Reading a minibinder interface on a YwqJ-like deaminase

The binder covers a surface of β-strands and flanking loops on a YwqJ-like deaminase from Actinomycetes. It is a 63-residue minibinder that meets this surface with strands and loops of its own.

The target sequence, which may be one domain of the protein: MSGLIPGTASSLLVQGKVFSHTNLTGDGEPNLHPAVRDFFDHLPVEDREPFLGYCAESALVSDQLWGLDAGNPGAPLTLADAAPHFAGSAMVSKKVREHGDPEHGQSTAPCSACGKLLSELGIEFIGA

The starting binder: RRPRIYEAIDEPFGEPRRVDESRVERLPEANYVRLDGRRYLELPLERDGVVYLALARIPNLDR

Computed backbone of the complex, before any changes:
Amino acid sequence: MSGLIPGTASSLLVQGKVFSHTNLTGDGEPNLHPAVRDFFDHLPVEDREPFLGYCAESALVSDQLWGLDAGNPGAPLTLADAAPHFAGSAMVSKKVREHGDPEHGQSTAPCSACGKLLSELGIEFIGA
Amino acid sequence: RRPRIYEAIDEPFGEPRRVDESRVERLPEANYVRLDGRRYLELPLERDGVVYLALARIPNLDR
Repeated sequence: MSGLIPGTASSLLVQGKVFSHTNLTGDGEPNLHPAVRDFFDHLPVEDREPFLGYCAESALVSDQLWGLDAGNPGAPLTLADAAPHFAGSAMVSKKVREHGDPEHGQSTAPCSACGKLLSELGIEFIGA
Repeated sequence: RRPRIYEAIDEPFGEPRRVDESRVERLPEANYVRLDGRRYLELPLERDGVVYLALARIPNLDR
């Protein structure tokens, strides 16, 4: 276990329920849903930063897609298949820092890749 | 007063569980609350007149 504090925590409101996740801090590989991985793989190279797939935002989206697959065990979902699930959804992200750091709790924006992922799915990002 | 819905998430991939607002103690640090003796990060989100409060246990933040 790395012992590092994650830098971002996000909350996703979808289908009347609230979920949260942090960015990954090096404890393992992201378990990205194939639709998310494919979307990121087709982004322009300037949008594929070194930590692509480690964001709190992509983890939240990926978890929702895995849940949808579990309820519908046919072929893996595409983002187009998943988009209706995210209708009316919203996401917020906040910085996470050590005790006493003035940045703790400040709103933050998703990275370019995650911002495009949210737009593709119609997820409203609040505070960006 | 706007309705408030509190959901606690005890692990990064855990299922949210509904909690009663009366069990949540606000702490002086921004966005920290206490629930059942443990500290959670509060991630508020407002939509359609409802305030949704995700209470998340964050790795290595429990101090």

All structures here are modeled, and every verdict on binding is a prediction drawn from them, not a measurement. Each variant mutates the binder and is compared with the running best.

Problem: What does Leu41→Phe do in the binder's third strand?

Solution: Predicted affinity is higher. Leucine only grazes target Ala9, Val96 and His104, whereas phenylalanine rests against all three and Lys94. The larger ring probably fills space that leucine leaves open. Elsewhere, binder Glu7 loses its hydrogen bond to the backbone of target Val18. Phe41 is carried forward.

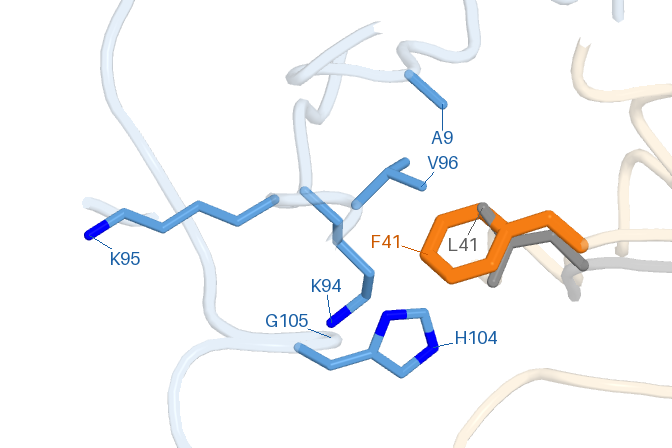
Leu41→Phe, with the old side chain gray, the new one orange and target residues, including Ala9, Lys94, Val96 and His104, blue. The close-ups each come from a single predicted structure, whose polar contacts are dashed; only those that persist from model to model count as bonds in the text.

Problem: How does Leu43→Phe fare, two residues along the strand?

Solution: It underperforms in silico. Leucine sits against target Ala9, Ser10, Ser11 and Lys94. The variant cannot be placed reliably on the target, so the structural cause is uncertain. Leu43 stays.

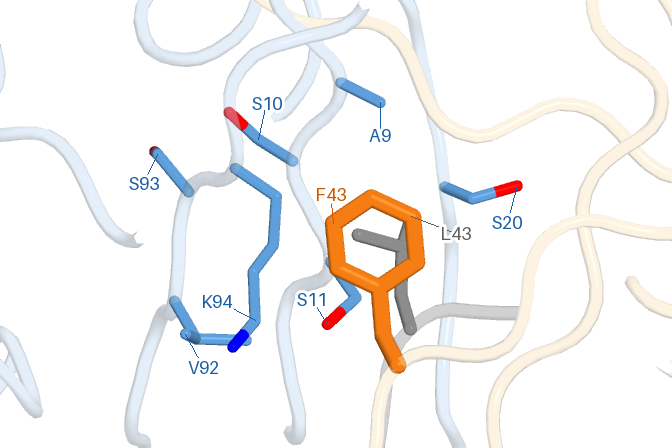
Leu43→Phe near target Ala9, Ser10, Ser11 and Lys94.

Problem: What follows from Glu7→Trp in the first strand?

Solution: This mutation is expected to enhance affinity. Glutamate has no steady partner in the running best, while tryptophan lies against target Lys17 and Val18. Its broad ring plausibly covers the valine and the hydrocarbon stem of the lysine. Trp7 joins the running best.

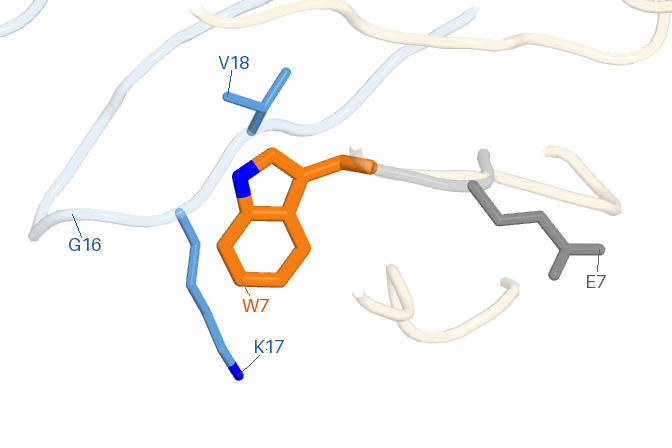
Glu7→Trp beside target Gly16, Lys17 and Val18, with the old binder laid onto the new pose.

Problem: How does Phe13→Arg + Ala56→Leu, in a loop and the fourth strand, compare?

Solution: The pair outperforms the running best in silico. Phenylalanine touches target Asp63; arginine keeps that contact, adds a salt bridge to it and reaches target Asn31. At binder position 56, a glancing contact with target Ser20 becomes packing against Ser20 and His21. Either charge pairing or fuller packing could be responsible, and both mutations are kept.

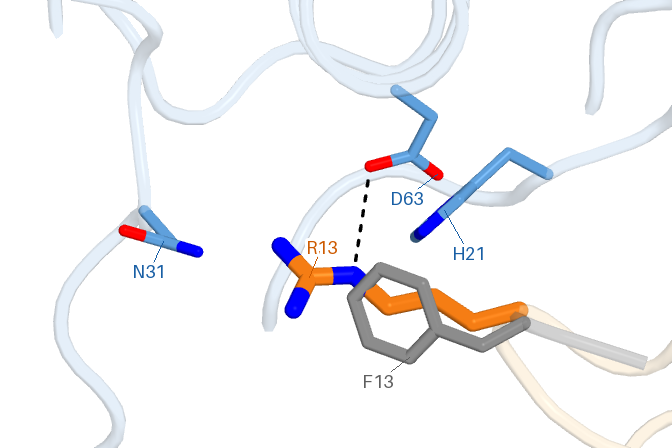
Phe13→Arg with target His21, Asn31 and Asp63.

Problem: What is the effect of Glu46→Val in the third strand?

Solution: Predicted affinity is about the same. Both side chains merely brush target Ile126, so trading a charge for a nonpolar group seems to matter little here. The running best keeps Glu46.

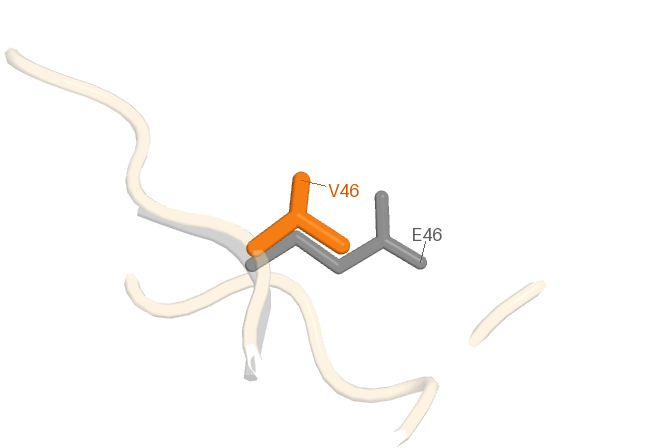
Glu46→Val, with no target residue close enough to draw.

Problem: What happens with Phe41→Leu, which restores the starting residue?

Solution: The reversal is expected to reduce affinity. Packing against target Ala9, Lys94, Val96 and His104 dwindles to faint contact, with Lys94 out of reach. This supports the idea that the site favors the ring's bulk, and Phe41 remains.

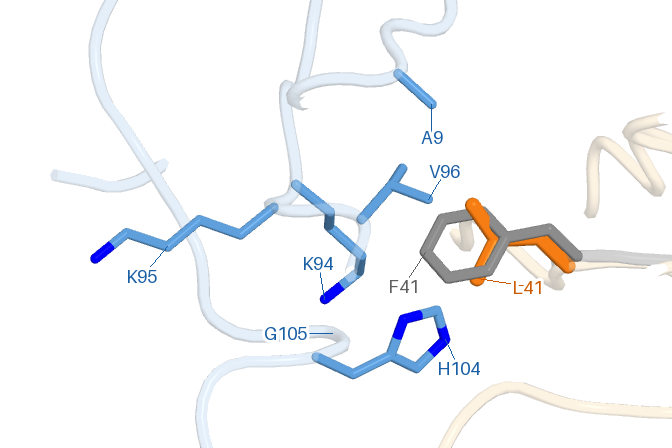
Phe41→Leu among target Ala9, Lys94, Val96 and His104.

Problem: Where does Arg47→Val + Ala54→Val, in the third and fourth strands, leave the design?

Solution: It is roughly level in silico. Val47 still touches target Leu13 but gives up arginine's salt bridge to Glu124 and hydrogen bonds to the Gly88 and Ser89 backbone. Val54 settles against target Ser11 and Val18, which alanine scarcely reaches. A loss and a gain may cancel, though neither mutation is tested alone. Neither is kept.

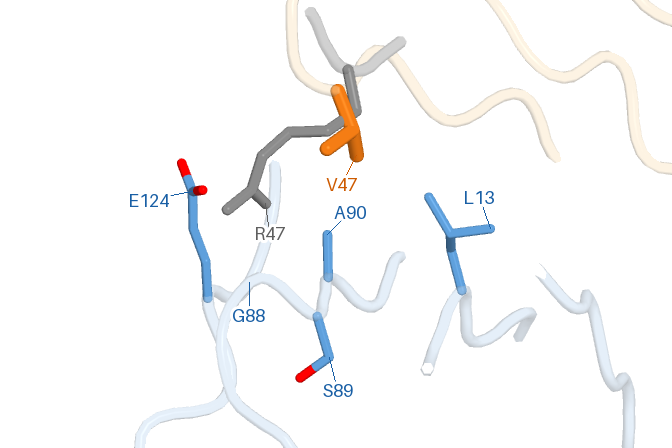
Arg47→Val beside target Leu13, Gly88, Ser89 and Glu124.

Problem: What does the loop mutation Ala30→Tyr do?

Solution: Predicted affinity is lower. The alanine's backbone forms a hydrogen bond with target His104, while tyrosine lacks that bond and only skims the histidine. The large ring may shift the loop without finding a surface to cover. Ala30 is retained.

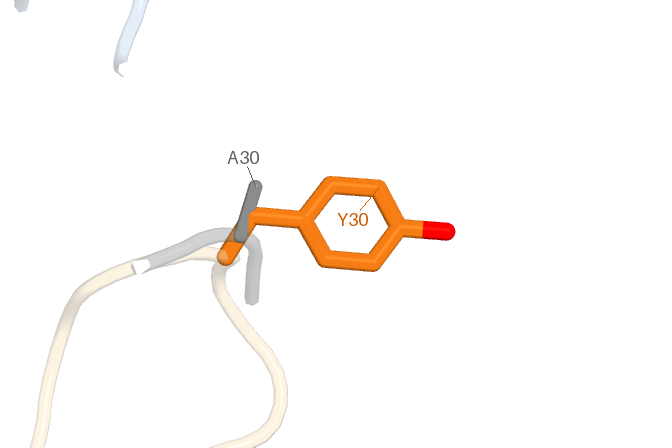
Ala30→Tyr, with no target residue near enough to be shown.

Problem: How does Ile9→Tyr + Tyr32→His, in the first and second strands, perform?

Solution: It underperforms by a wide margin in silico. Ile9 contacts target Ser20, whereas Tyr9 spreads over Val18, Phe19 and Ser20 and hydrogen-bonds to the backbone of the first two. His32 exchanges packing on target His104 for a hydrogen bond, and binder Arg13 loses its packing against target Asp63. These contacts do not readily explain so large a drop, and neither mutation can be singled out. Both are dropped.

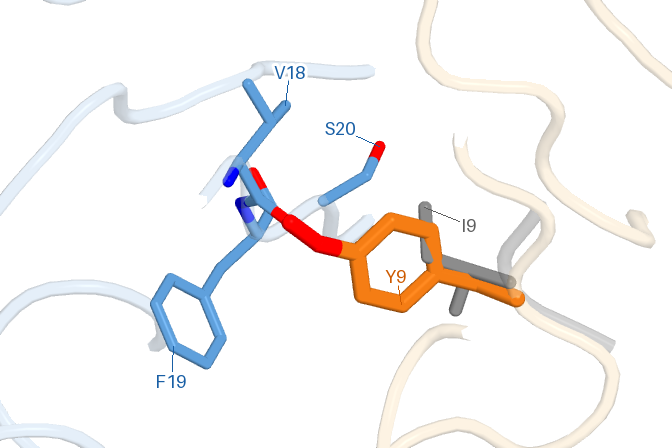
Ile9→Tyr along target Val18, Phe19 and Ser20.

Problem: What does Leu43→Phe do now that the binder carries Trp7, Arg13 and Leu56?

Solution: Predicted affinity is far lower. Leucine contacts target Ala9 and Ser10, and the ring also meets Ser11, Val92 and Lys94. Touching more residues need not mean fitting better: both tests suggest that phenylalanine is too bulky or the wrong shape here. Leu43 stays.

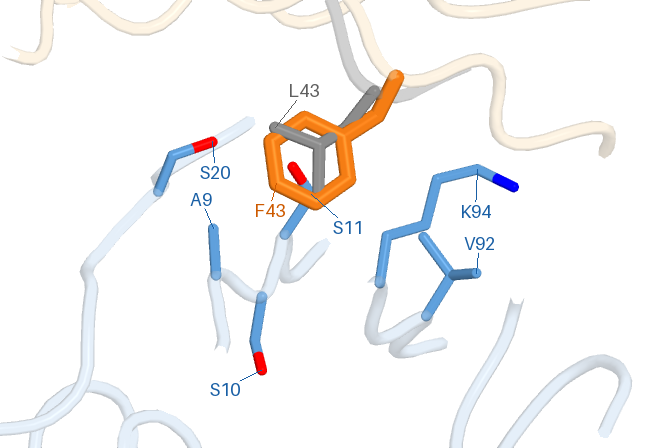
Leu43→Phe among target Ala9, Ser10, Ser11, Val92 and Lys94.

Problem: What comes of Glu29→Asn in a binder loop?

Solution: Little change in affinity is expected. Glutamate leans on target His99, while the shorter asparagine just grazes His99 and His104. Binder Asn31 gains hydrogen bonds to target Lys94 and His104 as binder Ala30 loses its own, so the loop appears to exchange comparable contacts. Glu29 remains.

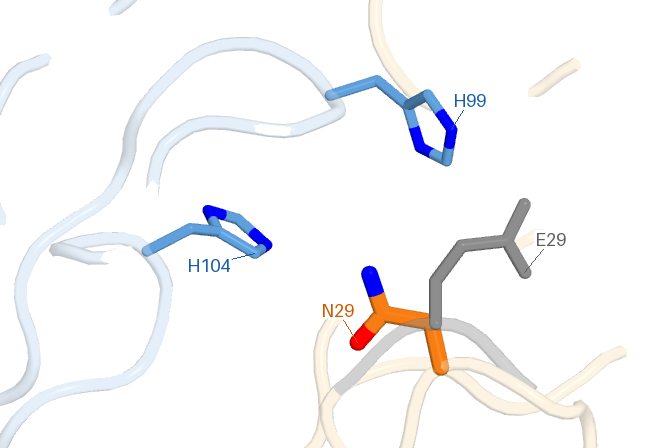
Glu29→Asn near target His99 and His104.

Problem: How does Arg13→Lys + Leu45→Met, in a loop and the third strand, compare?

Solution: It about matches the running best in silico. Lysine preserves the salt bridge to target Asp63 without arginine's packing. Methionine covers the same target patch as leucine (Leu13, Ala90, Met91, Val92 and Ile126) and adds Ser11 and Leu12. Each mutation conserves the side chain's character, which may explain the tie. Neither is carried forward.

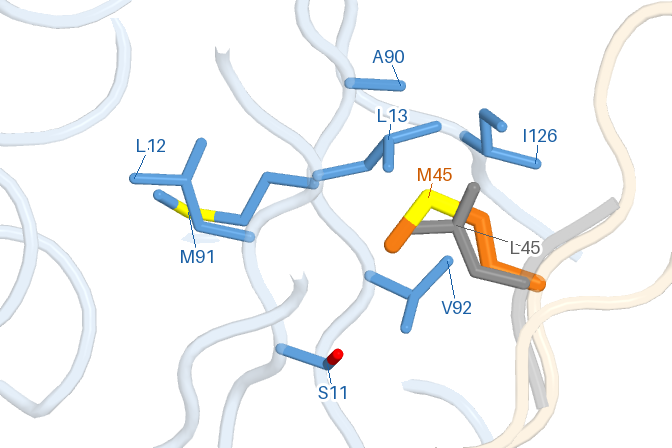
Leu45→Met with target Leu13, Ala90, Met91, Val92 and Ile126.

Problem: What is the effect of Phe41→Glu in the third strand?

Solution: It is expected to reduce affinity sharply. The model gives no trustworthy placement, so any explanation is tentative. A charged carboxylate probably cannot replace the ring against target Ala9 and Val96, even with Lys94 nearby. Phe41 is kept.

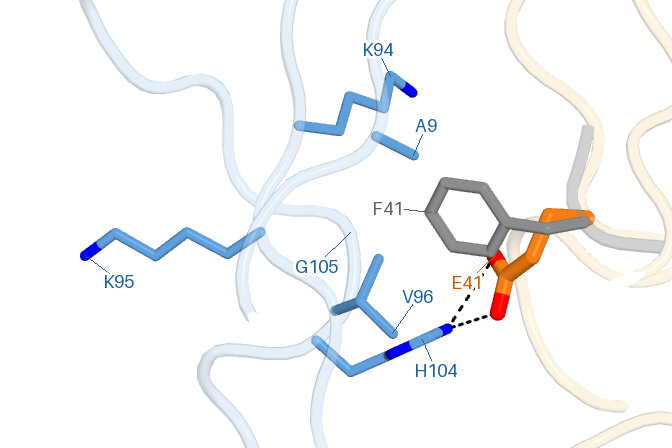
Phe41→Glu near target Ala9, Lys94, Val96 and His104.

Problem: What follows from Ala54→Met in the fourth strand?

Solution: Predicted affinity is much lower. Alanine lightly touches target Ser11, Val18 and Ser20, while methionine presses on Val18, Phe19 and Ser20. Meanwhile, binder Trp7 and Glu15 lose contacts with target Lys17, and binder Pro16 leaves target Phe19. The long side chain may displace its neighbors, whereas the smaller valine appears tolerated in the earlier pair. Ala54 stays.

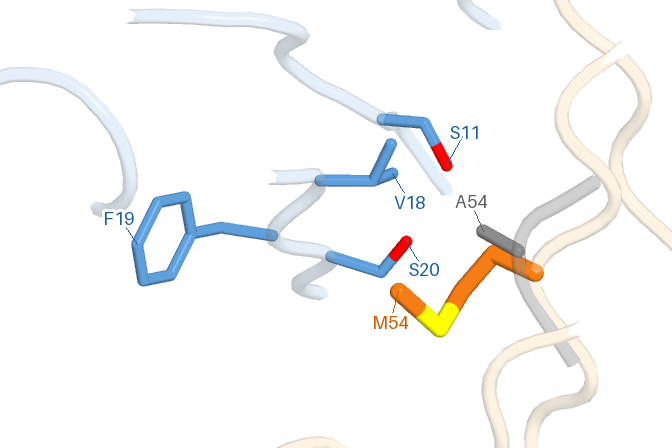
Ala54→Met beside target Ser11, Val18, Phe19 and Ser20.

Problem: How does the loop mutation Pro16→Tyr fare?

Solution: This variant underperforms in silico. Proline rests on target Val18 and Phe19, but tyrosine holds only Val18. Binder Ile9 also parts from target Ser20, and binder Arg13 from target Asp63. Proline's constrained backbone may help position this whole stretch, and Pro16 is retained.

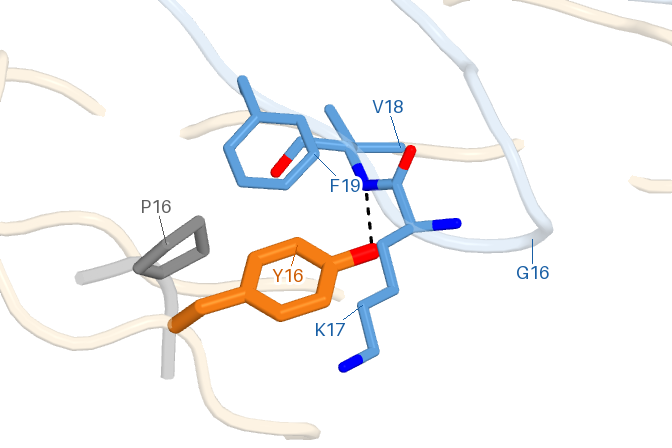
Pro16→Tyr with target Lys17, Val18 and Phe19.

Problem: What does Arg13→Gly do in the same loop?

Solution: It is expected to enhance affinity greatly. Arginine's salt bridge to target Asp63 and its packing on target Asn31 and Asp63 disappear. Glycine instead forms a backbone-to-backbone hydrogen bond with target Ser20, and binder Pro12 settles on target His21 and Thr22. The bond alone may not explain the gain, since Arg13 also makes it in the Arg47→Val + Ala54→Val variant. Glycine's small size and flexibility plausibly let the loop sit more comfortably. Gly13 is carried forward.

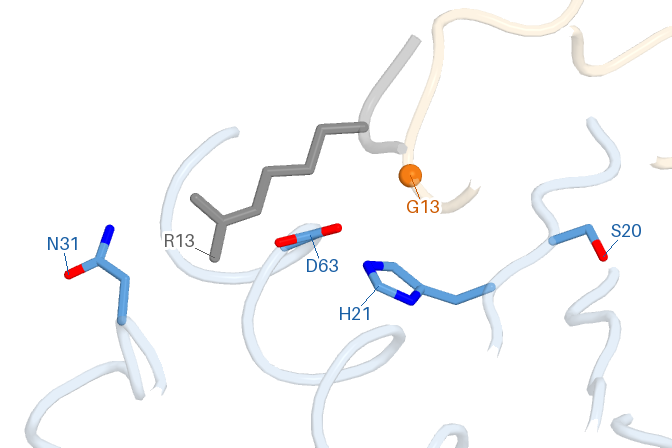
Arg13→Gly near target Ser20, His21, Asn31 and Asp63.

This last variant is the overall best. It differs from the start by Glu7→Trp + Phe13→Gly + Leu41→Phe + Ala56→Leu, its predicted affinity is far higher, and its interface is modeled with confidence.

The final binder: RRPRIYWAIDEPGGEPRRVDESRVERLPEANYVRLDGRRYFELPLERDGVVYLALLRIPNLDR

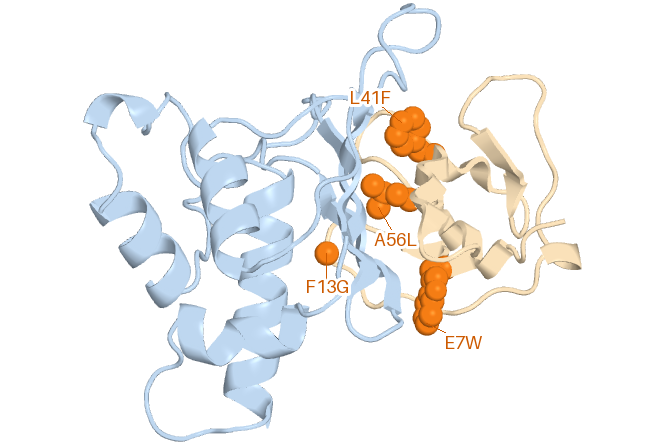
The whole final complex, with the target pale blue, the binder pale orange and side chains that differ from the start as orange spheres.

Against this target, the predictions favor a third strand with nonpolar side chains sized to their sites. That means an aromatic ring at binder position 41 against target Ala9, Lys94 and His104, leucine at 43 over Ala9 and Ser10, and leucine or perhaps methionine at 45 on the patch around Leu13 and Val92. Binder Arg47 adds polar contacts, though its separate value is untested.

Along target Lys17 to Thr22, they favor tryptophan at binder position 7, glycine at 13, proline at 16 and a small residue at 54. Leu56 is supported only as part of a pair, and a salt bridge to target Asp63 appears dispensable. They disfavor glutamate or leucine at 41, phenylalanine at 43, methionine at 54, tyrosine at 16 or 30, and Tyr9 combined with His32.